# Designing an antibody Fv against a spider mite cystatin

The target is a cystatin domain-containing protein from the spider mite family, Tetranychidae. The site spans one face of a helix, an acidic loop that follows it, the start of a strand and part of a second loop.

Target sequence: MPMLCGGWGQTKDADDLTHRIVAQVKPELERKLNREFEQLSAVSYKSQIVNGTNYLIKAKASDDEHVHIRVHLPIRSEEASLVNHKDKVPPSDELEVF

Starting Fv: VH: EVKLLESGGGLVKPGGSLKLSCTASGIILPNLSMSWVRQIPEKRLEWVASISKDGKTNYPDSVAGRFTISRDNVRNILYLQMSSLRSEDTALYYCARNRSLSYWGQGTLVTVSS VL: DIVMTQAAFSNPVTLGTSASISCRSTKSLRSSDGFNSLYWYLQKPGQSPQLLIYQLYGRGSGVPNRFSSSGSGTDFTLRISRVEAEDVGVYYCAQGLNGRVTFGGGTKLEIK

Computed backbone of the complex, before any changes:
Amino acid sequence: MPMLCGGWGQTKDADDLTHRIVAQVKPELERKLNREFEQLSAVSYKSQIVNGTNYLIKAKASDDEHVHIRVHLPIRSEEASLVNHKDKVPPSDELEVF
Amino acid sequence: EVKLLESGGGLVKPGGSLKLSCTASGIILPNLSMSWVRQIPEKRLEWVASISKDGKTNYPDSVAGRFTISRDNVRNILYLQMSSLRSEDTALYYCARNRSLSYWGQGTLVTVSS
Amino acid sequence: DIVMTQAAFSNPVTLGTSASISCRSTKSLRSSDGFNSLYWYLQKPGQSPQLLIYQLYGRGSGVPNRFSSSGSGTDFTLRISRVEAEDVGVYYCAQGLNGRVTFGGGTKLEIK
């Protein structure tokens, strides 16, 4: 059987780590969007093993709006960095790699 | 840069009323909540009112029925109407922006004394 | 309401060393949406409070990464690595669950 080469995993429900990541990157996301979020909470995510871990996180901003966030968590670091984002995403949209 | 400026504090007798104002400048944020927090000098902080983006208000039991928070979204001004004031309401009153209280003003002093 | 408890003083610290400030709540601060509704504020002498930490893990705007927060259940810790003279002040924890806010009594950080 071929070995998996660090592809993106299945979508999982948010956990304590993804809640932490969303809280960590929220200020940079707010600066990039010139916008403040009253709430931003992780809902689900995909991850990819690289040199560290990439996360693609679906985060709830309101009942009618999600934000999809791409972040990188380096090996042996507790500080994630924001790589890319999509705002104003309908809650029904599936989490897709970008 | 976000700036919050409180005004309207002063000396008032017990049982009296006072209306505080907070003006905001910088980033215009129509979908954020606002709060009032007070501090007795050299003592702890106490939250006293919040208004959500949708206009919902919330108060602790210590001021419920006596304080009313309101907002003029056109002028971007936050108000705190205080009535039936007591000596224990004497404090420095701050306004603060959003649920995390990310930005605080400098405060306006309210003194309730006979 | 949820009570937040802090010691009034931390041990005085030497510049460049680490400090820890504890905070306890009478109930879990985990919201129904799964985030932790714990906040830390610093009030420097003569100044208004400023946000340091939101939702247990996030740093406020302009807050350096030598400030971090951790905790579980009802026990929380603010950690300050490489303490600087500008870190002097009173540190407040707070909870914001269910649209209500309560603050701890504050912990004064002093430099030796």

The effects described here are plausible but untested predictions, drawn from structures that are themselves computed. Numbering is sequential along each chain and follows no antibody scheme. Binder residues are marked heavy or light, and each design is compared with the baseline, the best design so far.

In the starting Fv, heavy CDR-H1 and CDR-H3 meet target E36 and E38 in the acidic loop. Light Y54 and Y57 lie against the helix, while light R30 and R59 form salt bridges with target D16 and E79.

## The light chain along the helix

Light G58F is predicted to be very harmful. The CDR-L2 glycine only grazes target A23 and Q24, and with phenylalanine the complex has no reliable pose. There may be too little room for a ring so near the helix, or the loop may need glycine's flexibility.

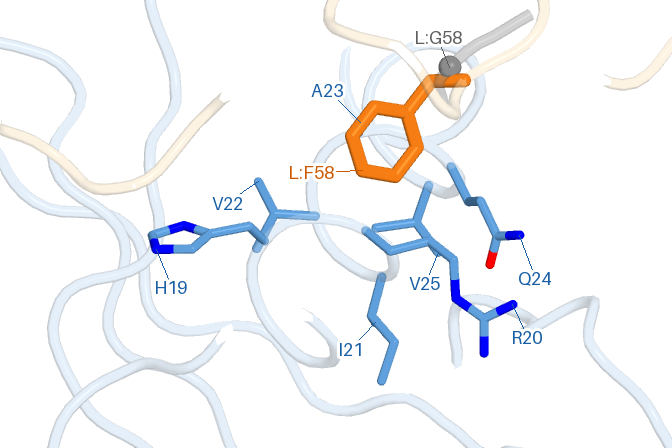
Light G58F laid onto the baseline pose beside target H19 to V25, with the old side chain gray, the new one orange and the target blue. These views use one predicted model apiece and draw its polar contacts as dashes; some don't hold up in repeat predictions, and the text doesn't count them.

Next door, light R59Y is predicted to be harmful. The arginine pairs with target E79, whereas the tyrosine design cannot be placed with confidence. Tyrosine has no positive charge to offer the glutamate, which is a likely cause.

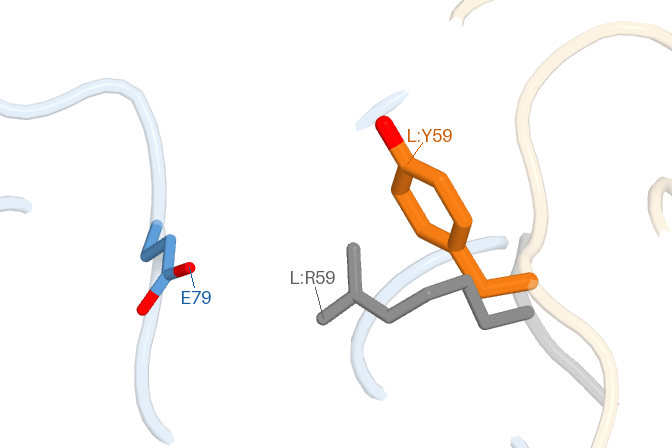
Light R59Y with target E79.

Combining light R30T + G58V is predicted to be strongly harmful. Threonine cannot reproduce the salt bridge from CDR-L1 to target D16, and valine adds a branched side chain beside A23 and Q24. The pose again becomes uncertain, and either substitution could be responsible.

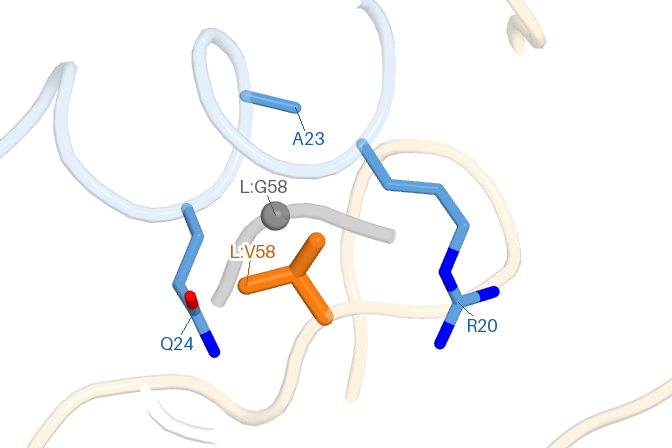
Light G58V with target R20, A23 and Q24.

## CDR-H3 and the light loops near the acidic loop and strand

Heavy S102N + light F35T is predicted to be very helpful, and becomes the baseline. In CDR-H3, the serine has no lasting target contact, but the longer asparagine hydrogen-bonds to target E36. In CDR-L1, the phenylalanine only brushes target H19 and S41, while threonine rests against S41. Nearby light D33 also gains packing and a hydrogen bond with S41, although light Y54 loses its contact with target P27.

An amide is a good donor for a glutamate, and removing the ring may let CDR-L1 settle closer to the strand. Because the substitutions arrive together, their shares of the gain are unknown.

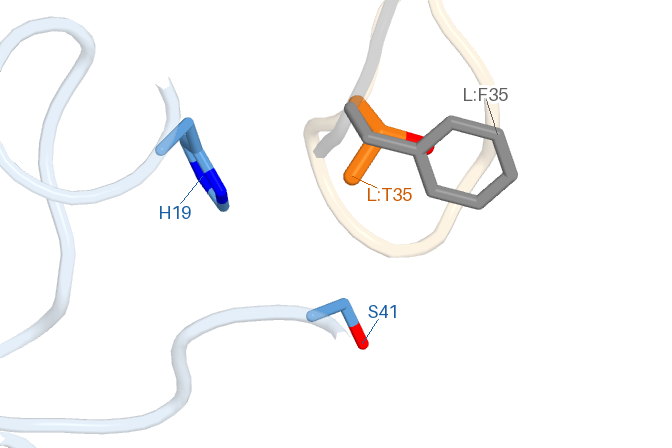
Light F35T with target H19 and S41.

Light G96S is predicted to be harmless, with no real gain, so the baseline stands. Neither glycine nor serine at this CDR-L3 position keeps a contact with the target.

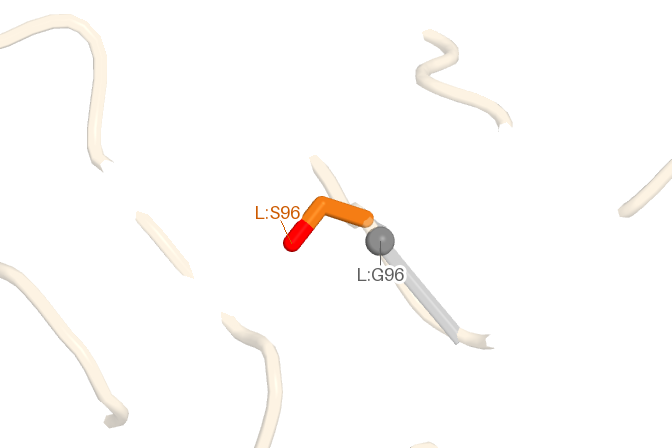
Light G96S, with no target residue near enough to draw.

## CDR-H1 and its neighbors at E36 and E38

For heavy L32F + light V101P, the prediction is a very harmful change. The CDR-H1 leucine lies against both target E36 and E38, but phenylalanine keeps only E36. Light position 101, in CDR-L3, has no stable target contact as valine or proline. Heavy N98 and N102 both lose their hydrogen bonds to E36, which may account for the damage, though it cannot be assigned to one substitution.

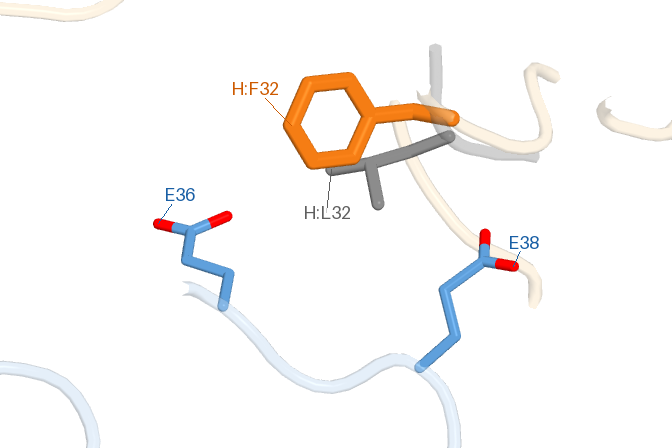
Heavy L32F with target E36 and E38.

Heavy S33T is predicted to be helpful and joins the baseline. Serine and threonine both hydrogen-bond to target E38 twice over, through backbone and side chain. The contacts therefore do not explain the gain, but threonine's extra methyl may hold the hydroxyl in a favorable orientation.

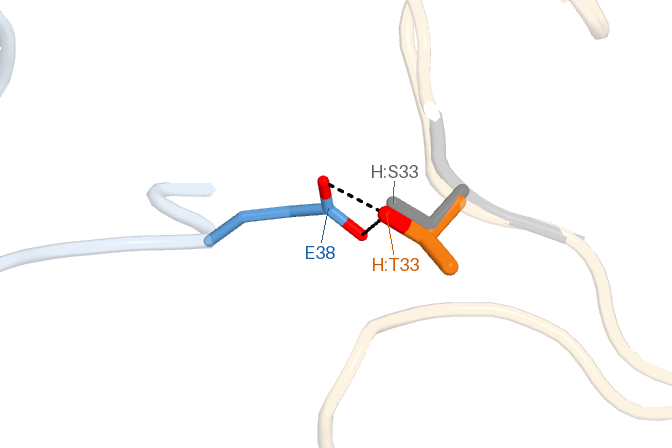
Heavy S33T with target E38.

On this new baseline, heavy L32F + light V101P is predicted to be harmless, giving about the same result as the baseline. Here the leucine rests on target E38 alone and phenylalanine moves the contact to E36, while light position 101 stays out of contact. The asparagine hydrogen bonds survive this time. The same pair thus fares differently with heavy T33 present, perhaps because threonine steadies the region.

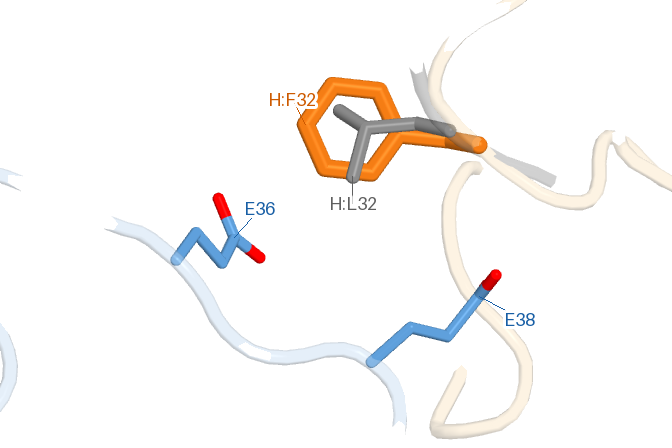
Heavy L32F, from the design that also carries light V101P, with target E36 and E38.

Taken alone, heavy L32F is predicted to be neutral. It makes the same trade of target E38 for E36, suggesting that the two contacts are of similar value. The baseline keeps its leucine.

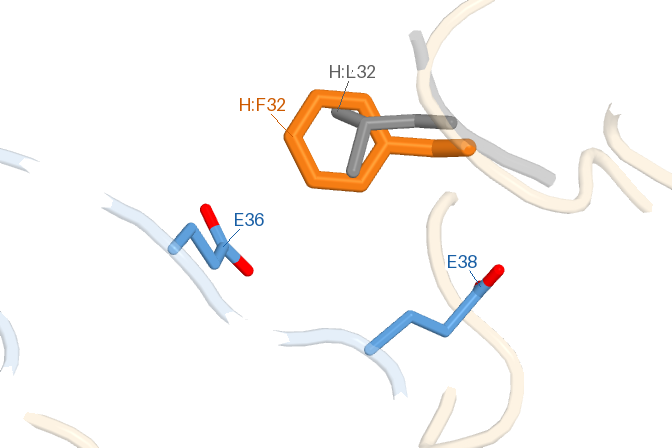
Heavy L32F with target E36 and E38.

Heavy L32F + R99S is predicted to be harmful. Phenylalanine again shifts to target E36. In CDR-H3, serine preserves both the arginine's backbone hydrogen bond to E38 and its packing there. The contacts offer no clear cause, although a positive charge is lost near an acidic loop.

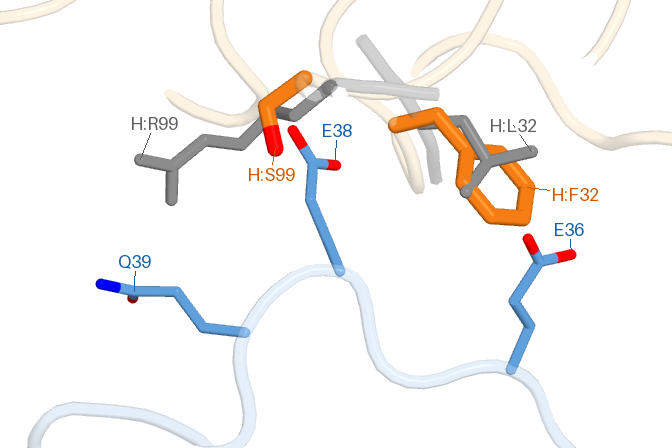
Heavy L32F + R99S with target E36, E38 and Q39.

A neutral result is predicted for heavy L29F + R99S, which is not kept. Heavy position 29, in CDR-H1, has no persistent target contact in this baseline or as phenylalanine. Heavy S99 retains the backbone bond to target E38 but loses the packing, while heavy L32 picks up contact with E36.

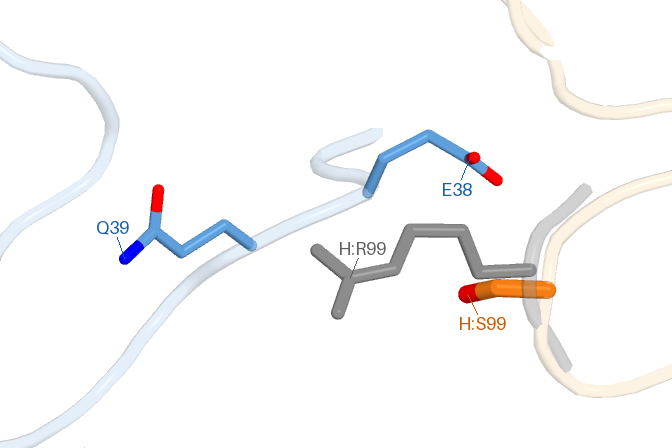
Heavy R99S, from the design that also carries heavy L29F, with target E38 and Q39.

By itself, heavy R99S is predicted to be harmless but brings no improvement. Serine keeps the backbone bond and the packing with target E38, and heavy L32 again reaches E36. This position appears to work mainly through its backbone. Heavy L32F and R99S are therefore each tolerated, yet costly together.

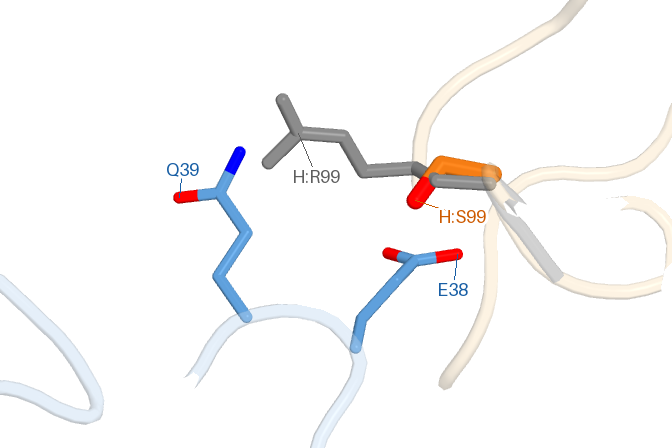
Heavy R99S with target E38 and Q39.

## The grip of the heavy loops on the glutamates

Heavy N98Y is predicted to be severely harmful. The CDR-H3 asparagine hydrogen-bonds to target E36 and sits against E38, whereas tyrosine holds no contact and the Fv shifts on the target. The bonds from heavy R99 to E38 and from heavy N102 to E36 disappear too. New contacts from heavy L32 to E36 and from heavy S100 to target E30 do not make up for this. The ring is probably too large for a place that suits a compact amide.

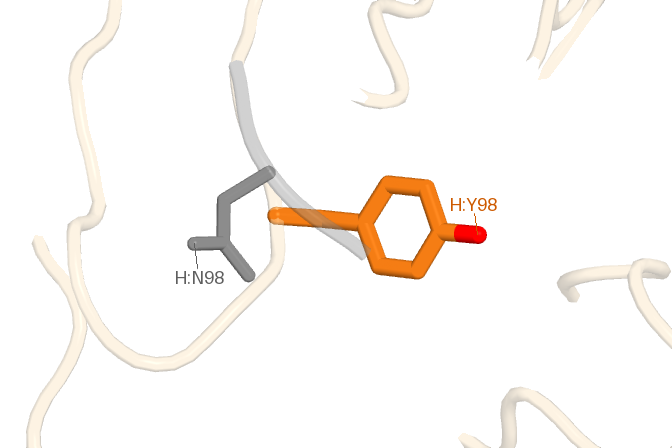
Heavy N98Y with the baseline binder laid onto the new pose, and no target residue near enough to draw.

The prediction for heavy R97S is also very harmful. This CDR-H3 arginine forms a salt bridge with target E36, and the short, uncharged serine makes no lasting contact. Light Y54 also loses its packing against target A23. Unlike heavy R99, this arginine seems to be needed for its charged side chain.

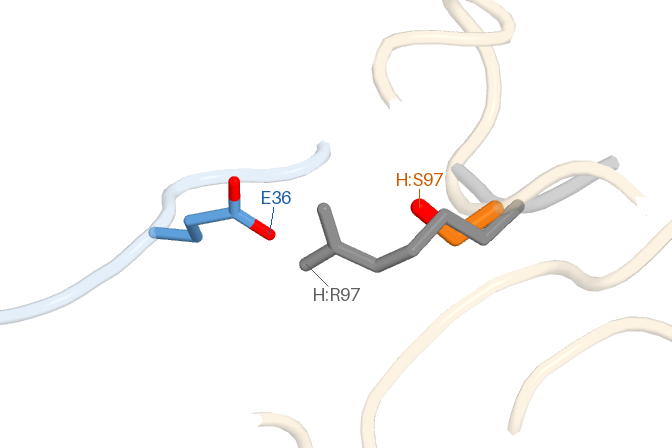
Heavy R97S with target E36.

Heavy L32S is predicted to be neutral and leaves the baseline unchanged. The leucine's packing on target E38 gives way to glancing contact with E36 and E38. Since both a larger and a smaller residue are tolerated on this baseline, that packing probably contributes little.

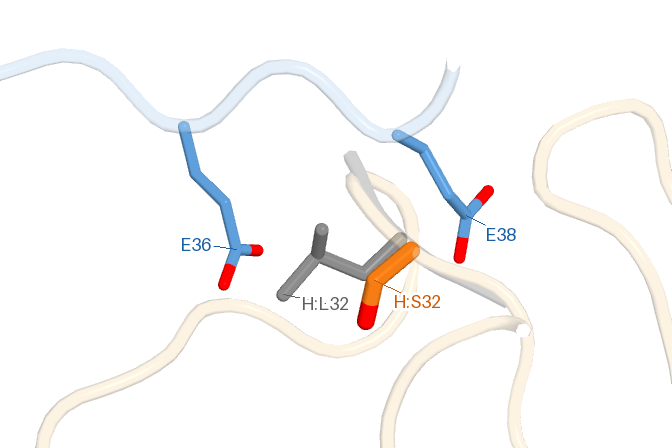
Heavy L32S with target E36 and E38.

## The whole interface

The best design carries heavy S33T + heavy S102N + light F35T. It is predicted to be far better than the starting Fv, and its interface is modelled with confidence.

Final Fv: VH: EVKLLESGGGLVKPGGSLKLSCTASGIILPNLTMSWVRQIPEKRLEWVASISKDGKTNYPDSVAGRFTISRDNVRNILYLQMSSLRSEDTALYYCARNRSLNYWGQGTLVTVSS VL: DIVMTQAAFSNPVTLGTSASISCRSTKSLRSSDGTNSLYWYLQKPGQSPQLLIYQLYGRGSGVPNRFSSSGSGTDFTLRISRVEAEDVGVYYCAQGLNGRVTFGGGTKLEIK

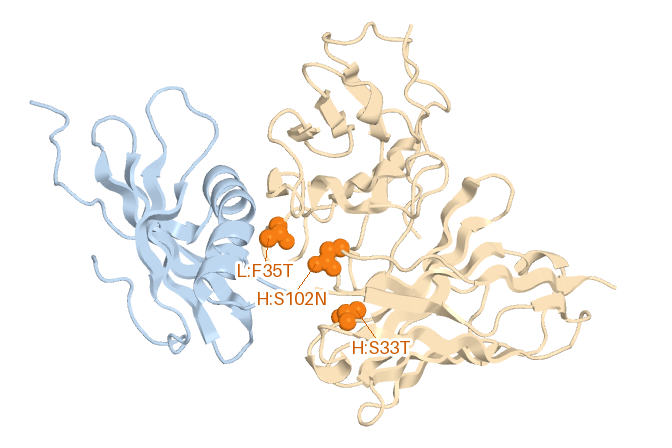
The final complex, with the target pale blue, the binder pale orange and the side chains that differ from the start as orange spheres.

The predictions favor surrounding target E36 and E38 with positive charge and hydrogen-bond donors. E36 takes a salt bridge from heavy R97 and hydrogen bonds from the amides of heavy N98 and N102. E38 takes bonds from heavy T33, preferred over serine, and from the backbone of heavy position 99. Heavy positions 32 and 99 accept some single substitutions, but combinations need checking.

On the light chain, they favor small polar residues, T35 and D33, at target S41, with the backbone of light G34 bonding to target H19. Light Y54 and Y57 cover the helix, and light R30 and R59 pair with target D16 and E79, though none of these but R59 is changed alone. The predictions argue against bulk at light 58, an aromatic ring at heavy 98, and removing the charge at heavy 97 or light 59.